A minibinder against cyanobacterial gamma-glutamylcyclotransferase

The binder covered a surface of helices, strands and loops on gamma-glutamylcyclotransferase from Cyanophyceae, where aromatic and aliphatic side chains lay among polar and charged ones. The starting design was a 68-residue minibinder that met this surface with two helices, two strands and parts of its loops. Every gain, loss and tie described here was a computed estimate rather than a measurement, as was every structure.

Target sequence: MCKIFVYGTLKPDESAYDKYCAPYVTQTEAAFMQGQLFHLPQGYPAMTAGDRWVTGALLTFHDESAITHIDQFEDYDPYRPAENNLYQRLLCPVFSHTQEPLGTAWAYLMSPHKVQAFGGIPVATGLWSRKRFPSI

Starting binder sequence: SEWKRINRELWRLLDENGVVVKAFEGVSDDINGQPVEIKYKDGTPVPPEFDAKLKEMIKAVAKLRAQQ

A model of the two together, with the target as the first chain:
């Protein structure tokens, strides 16, 4: 069993969920993580470390084989040097909407210098959604 | 996945050349990406061919992701 916090296209109502998450997920729930959220000009979000609130979902998976599929989606390779991964996968505290601890979950974070280099735009609400950045 | 390889190459080009992208929040009618400005870290403009290449890469990533 493993848990992953998702805040972008892998959320249950977003475009990548059905292909990459739904076949493996046993439970979903609304959840929040501390960090800072950005929209990248390439059309997807990135979270950095930080003390603001990021809105997402906590996905529970049957076993750890699901993390391999999500790593591939995020282009994360645990054997690649950290600088050569766009995201790092970190185990982080996750919270309910009333800020009660829900335990820990894996999350994909981008370092601040990569977000800056890519021209990340702060998402002040902490909520990324397709409505704000629609596909055409 | 092709957009992932393009995006990794984009990162390498930005990092190796000391280049940063600045995206603008606001009205955008570009379905394949955000309007951006590209400069060296000291604020000077990059050469026009390099500017065009980086913008094309950003648009390609955005377009291919939107098609997923």
């Amino acid at each position: 069993m493993c848990k992953i916090f998702v805040y972008g296209t892998l959320k249950p109502d977003e475009s990548a969920y059905d292909k990459y998450c739904a076949p493996y997920v046993t439970q979903t729930e609304a959840a929040f993580m501390q960090g800072q959220l950005f929209h990248l000009p390439q059309g997807y979000p990135a979270m950095t470390a930080g003390d603001r609130w990021v809105t997402g979902a906590l996905l529970t998976f049957h076993d750890e084989s699901a993390i391999t599929h999500i790593d591939q989606f995020e282009d994360y390779d645990p054997y690649r040097p950290a600088e050569n991964n766009l995201y790092q996968r970190l185990l982080c505290p996750v919270f309910s909407h009333t800020q009660e601890p829900l335990g820990t979950a894996w999350a994909y974070l981008m370092s601040p210098h990569k977000v800056q280099a890519f021209g990340g735009i702060p998402v002040a609400t902490g909520l990324w959604s397709r409505k704000r950045f629609p596909s055409i | 996945s092709e957009w992932k390889r393009i995006n990794r190459e984009l990162w390498r080009l930005l990092d190796e050349n000391g280049v940063v992208v600045k995206a603008f929040e606001g009205v955008s009618d570009d379905i394949n990406g955000q309007p951006v400005e590209i400069k060296y870290k000291d604020g000077t403009p990059v050469p026009p061919e390099f500017d065009a290449k980086l913008k094309e890469m950003i648009k390609a990533v955005a377009k291919l992701r939107a098609q997923q």

Each trial mutated the baseline, meaning the best binder design so far, and was compared with it.

1. W11Q and R65Q altered both binder helices. W11 had hydrogen-bonded to the backbone of target E83 and rested against L86, H113, K114, A117 and F118; binder R65 had hydrogen-bonded to target T9 and touched Y44. The pair came out behind in the prediction. No reliable pose emerged, so lost aromatic packing was only a plausible cause, inseparable from the loss of the arginine.

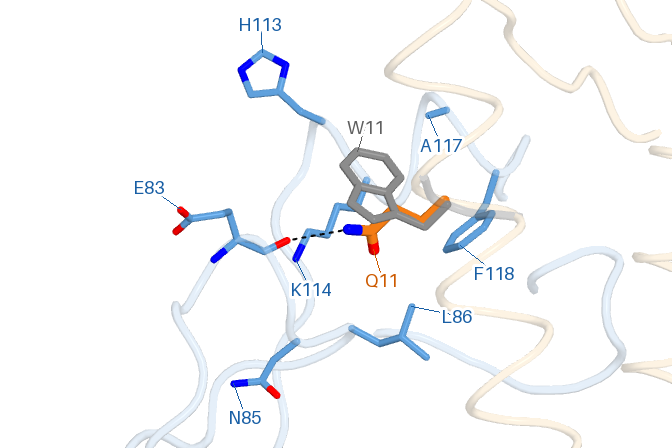
W11Q near target E83, L86, H113 and F118, with the old side chain gray, the new one orange and target residues blue. Each close-up shows one of several predicted models, with close polar atoms joined by dashes; the text goes by what most predictions agree on, which may be fewer bonds.

2. V21S changed the first strand and A62T the second helix. V21 had made backbone hydrogen bonds to target A117 and G119 and leaned on F118, while A62 had touched target Q42. The mutations were computed to be strongly unfavorable, and the binder's placement became uncertain. Serine, less hydrophobic and less suited to strands than valine, may have loosened the backbone pairing, though threonine could also have contributed.

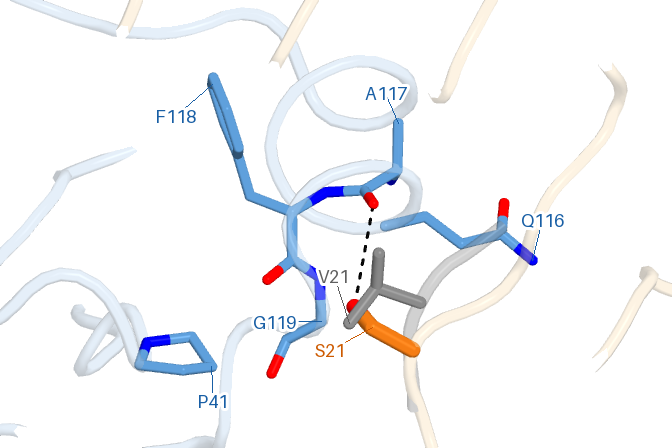
V21S beside target A117, F118 and G119.

3. R65Y alone replaced the arginine that reached target T9 and Y44. It fell behind in the prediction, with no dependable pose. A rigid, neutral ring apparently could not stand in for a flexible, positive side chain.

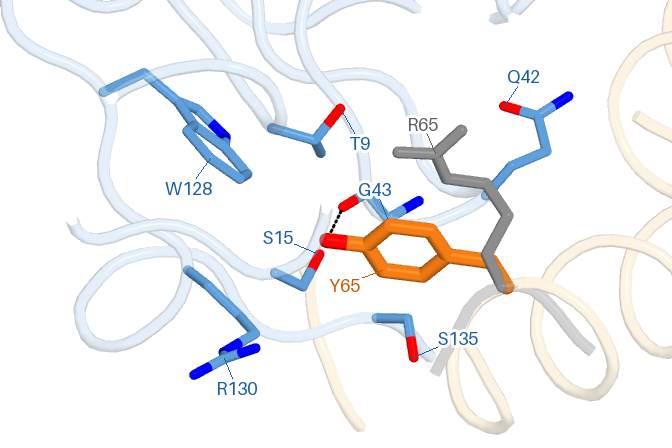
R65Y near target T9, S15, Q42 and G43.

4. N7Q lengthened a first-helix residue that had hydrogen-bonded to target Q42 and Y44 and touched L86; V36I enlarged a second-strand residue lying against target P41. This design came out ahead in the prediction and became the baseline. Q7 kept the hydrogen bonds and added packing against target Q42, Y44 and F118, whereas I36 only grazed target P41. Elsewhere, binder W3 met target Y44 and binder K4 formed a salt bridge with target E74, while binder E25 lost one with target R132. The longer amide seemed the likelier contributor, but was not tested alone.

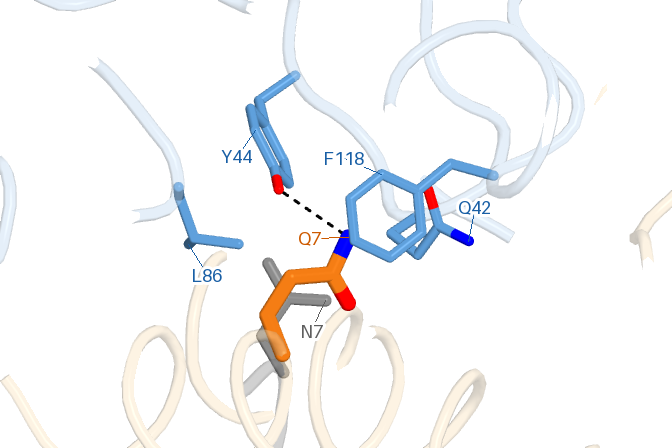
N7Q among target Q42, Y44, L86 and F118.

5. A23T changed a first-strand residue facing target P41 and I121, and V27Q a loop residue without a steady partner. The result was computed to be unfavorable. T23 kept the same neighbors and Q27 reached target P122, so the contacts did not explain the setback.

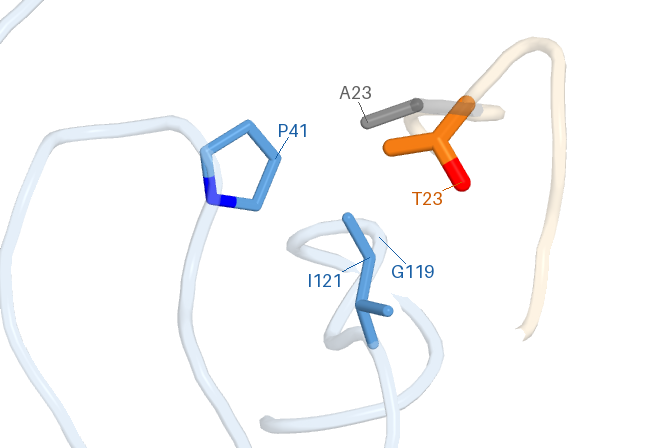
A23T beside target P41, G119 and I121.

6. W3V and K4I changed neighbors in the first helix. W3 had rested on target Y44, and K4 had touched target D75 and L86 while pairing with E74. The variant came out far behind in the prediction and could not be placed reliably. Losing a ring and a charge may have mattered, as may putting adjacent beta-branched residues in a helix.

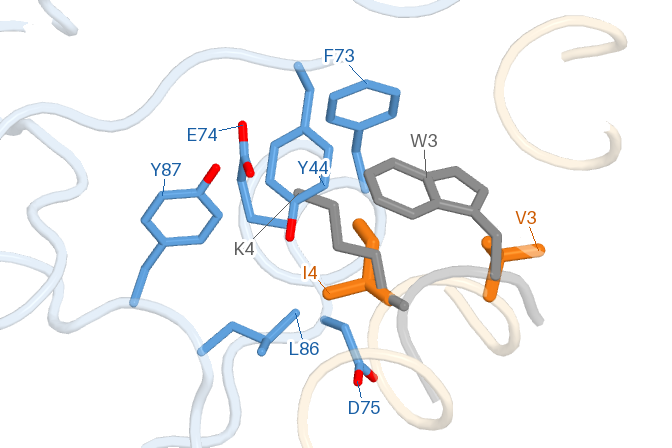
W3V and K4I, overlaid on the earlier pose, near target Y44, E74, D75 and L86.

7. Q7V removed the amide bonded to target Q42 and Y44, while G26N replaced a loop glycine with no lasting target contact. Together they were computed to be highly unfavorable. No trustworthy pose remained; valine's inability to form side-chain hydrogen bonds offered one explanation, and altered loop geometry another.

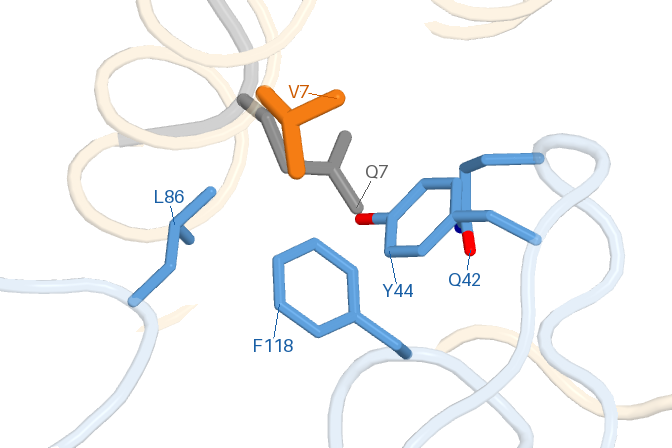
Q7V with target Q42, Y44, L86 and F118.

8. D29Y changed a loop residue that brushed target K131 and P134. It came with R65Q, whose arginine in this baseline bonded to the backbone of target G43 and touched Y44. The prediction put the pair far behind, without a settled pose. This fitted a preference for arginine at binder position 65, although the tyrosine's share was unknown.

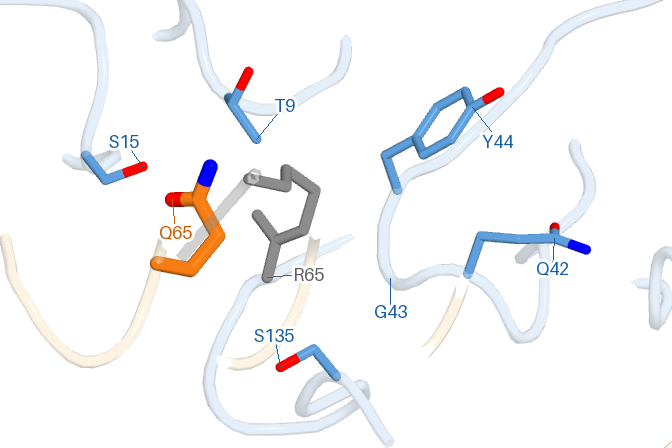
R65Q, overlaid on the earlier pose, near target T9, G43 and Y44.

9. Q7N restored the shorter amide opposite target Q42, Y44, L86 and F118, and S28L changed a loop residue lacking steady contacts. The combination came out behind in the prediction. N7 retained the hydrogen bonds but lost packing with target Q42 and F118, while L28 met target H39 and I121. Glutamine's extra reach again appeared useful, though the leucine confounded the comparison.

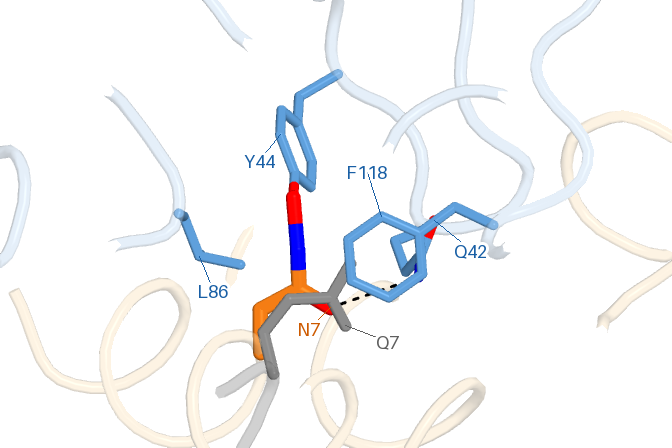
Q7N facing target Q42, Y44, L86 and F118.

10. K4I replaced the lysine paired with target E74, and Q7H the glutamine bonded to target Q42 and Y44. These mutations were computed to be unfavorable. I4 touched only target D75; H7 kept the bond to target Y44 and packing with L86 and F118, but lost Q42. Either missing polar interaction could have been responsible.

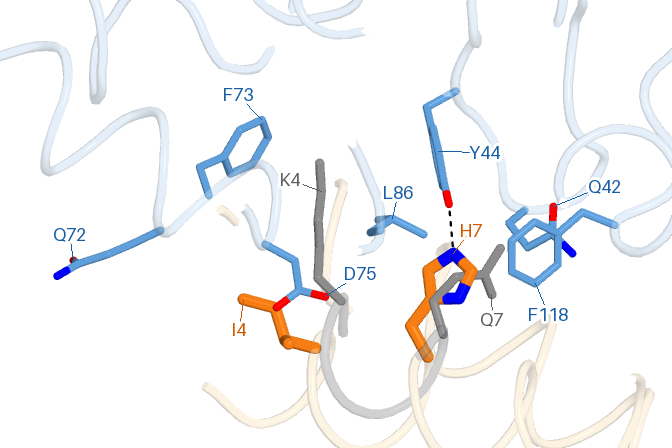
Q7H and K4I near target Q42, Y44, D75 and L86.

11. S1Y enlarged the binder's first residue, which skimmed target Q72 and F73, while Q7I replaced the hydrogen-bond partner of target Q42 and Y44. The design landed far behind in the prediction, its pose unresolved. As with valine, a nonpolar, branched residue seemed ill suited to position 7, though neither was tried alone.

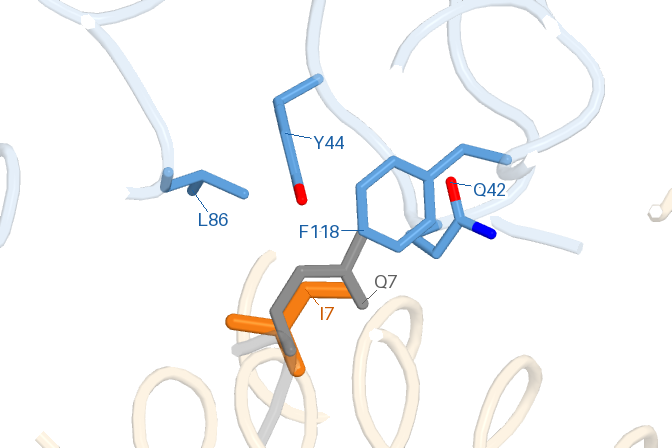
Q7I beside target Q42, Y44, L86 and F118.

12. D29E and I31P altered a loop where D29 had lightly touched target K131 and P134, and I31 had rested against target P134. The computed effect was strongly unfavorable. There was no reliable pose to inspect, but proline may have forced the loop into a less suitable shape.

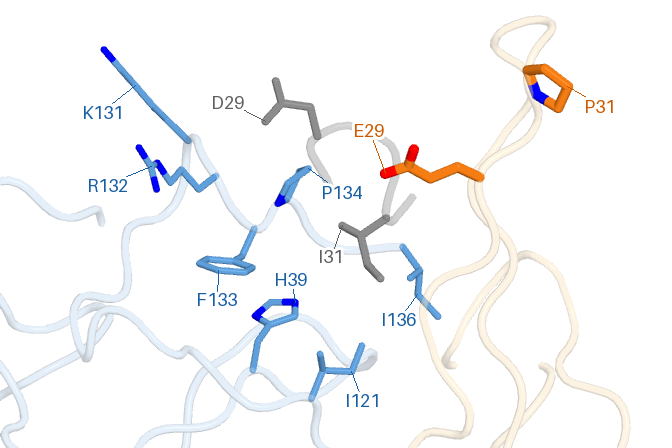
D29E and I31P, overlaid on the earlier pose, near target K131, P134 and I136.

13. A66D put a negative charge in the second helix, where alanine had scarcely reached target S135. It was computed to be favorable and was carried forward. D66 formed a salt bridge with target R130, the probable reason for this single mutation's benefit. Binder S1 also gained hydrogen bonds to the backbone of target Q72 and F73.

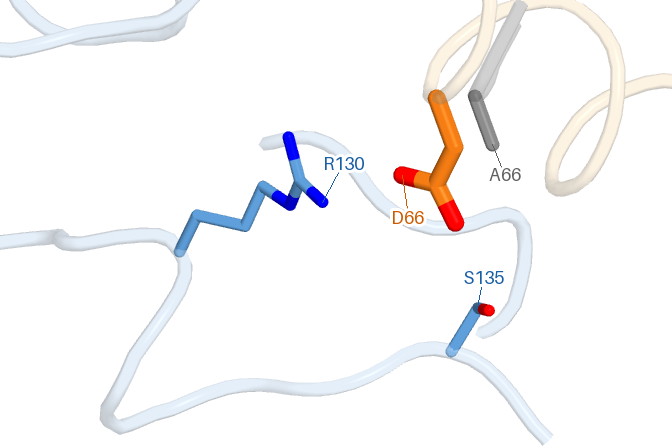
A66D with target R130 and S135.

14. A23M extended the strand residue facing target P41 and I121, and Q34Y replaced a loop residue that grazed target I121 and I136. The pair came out far ahead in the prediction and became the baseline. M23 spanned target H39, L40, P41 and I121, while Y34 lay against target I121 and P134; binder S1 lost its recent hydrogen bonds. Fuller coverage of this largely nonpolar patch probably helped, with methionine reaching further than threonine had, but the credit could not be divided between M23 and Y34.

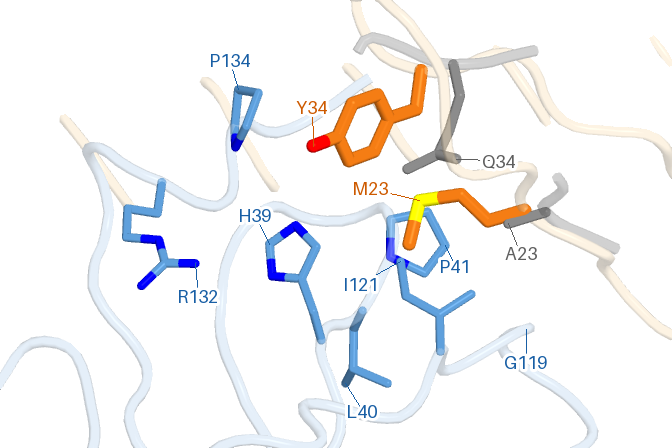
A23M and Q34Y near target H39, L40, P41, I121 and P134.

15. F24Y added a hydroxyl to a loop residue with no steady target contact, and V61L changed a second-helix residue touching target Q42. The mutations were computed to be favorable, and both were kept. Y24 still lacked a partner and L61 still met target Q42, so their contacts explained little. Binder W3 gained a hydrogen bond to target Y44 and packing with Y44 and E74, suggesting an indirect adjustment; leucine's preference for helices may also have helped.

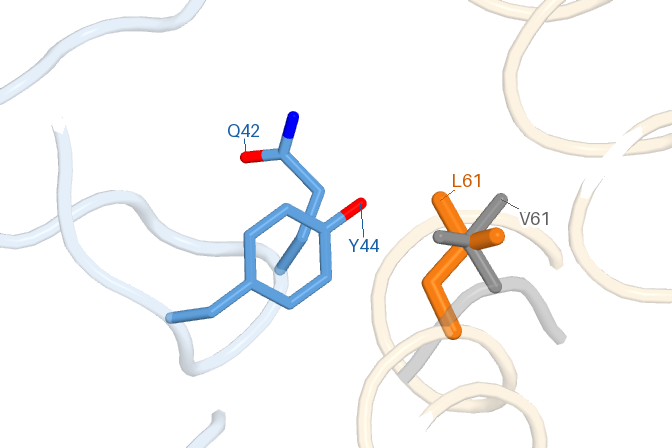
V61L beside target Q42 and Y44.

16. G33S replaced a loop glycine whose backbone hydrogen-bonded to that of target S135. It came out about level in the prediction, and the baseline kept glycine. S33 lost that bond while binder A62 gained contact with target S135, so the bond may have been dispensable or compensated.

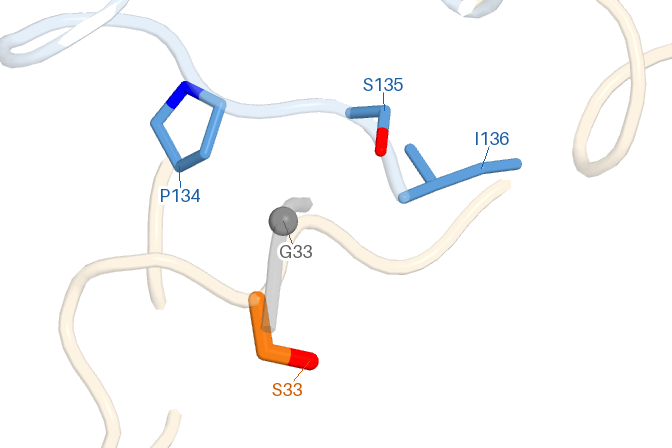
G33S near target P134, S135 and I136.

The best design came from trial 15 and carried N7Q, A23M, F24Y, Q34Y, V36I, V61L and A66D. It came out far ahead of the start in the prediction, with a confidently modelled interface.

Final binder sequence: SEWKRIQRELWRLLDENGVVVKMYEGVSDDINGYPIEIKYKDGTPVPPEFDAKLKEMIKALAKLRDQQ

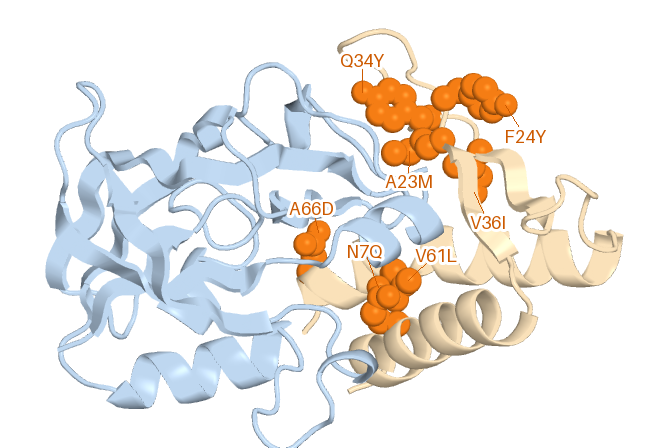
The final complex, with the target pale blue, the binder pale orange and side chains that differ from the start as orange spheres.

The predictions favored glutamine at binder position 7, hydrogen-bonding to target Y44, and large side chains such as M23 and Y34 over target H39, P41 and I121. In the second helix, they favored an acid at 66 opposite target R130 and arginine at 65, which in the final model paired with target E74. L61 and Y24 were favored together, for unclear reasons. The best design also kept W3 against target Y44, K4 near target Q72 and D75, W11 against target F118, and V21 paired with the backbone of target A117 and G119, although these binder positions were tested only in double mutations. The predictions argued against replacing R65 and, less directly, against valine or isoleucine at 7, shrinking the tryptophans, isoleucine at 4, small polar residues at 21 or 23, and proline at 31.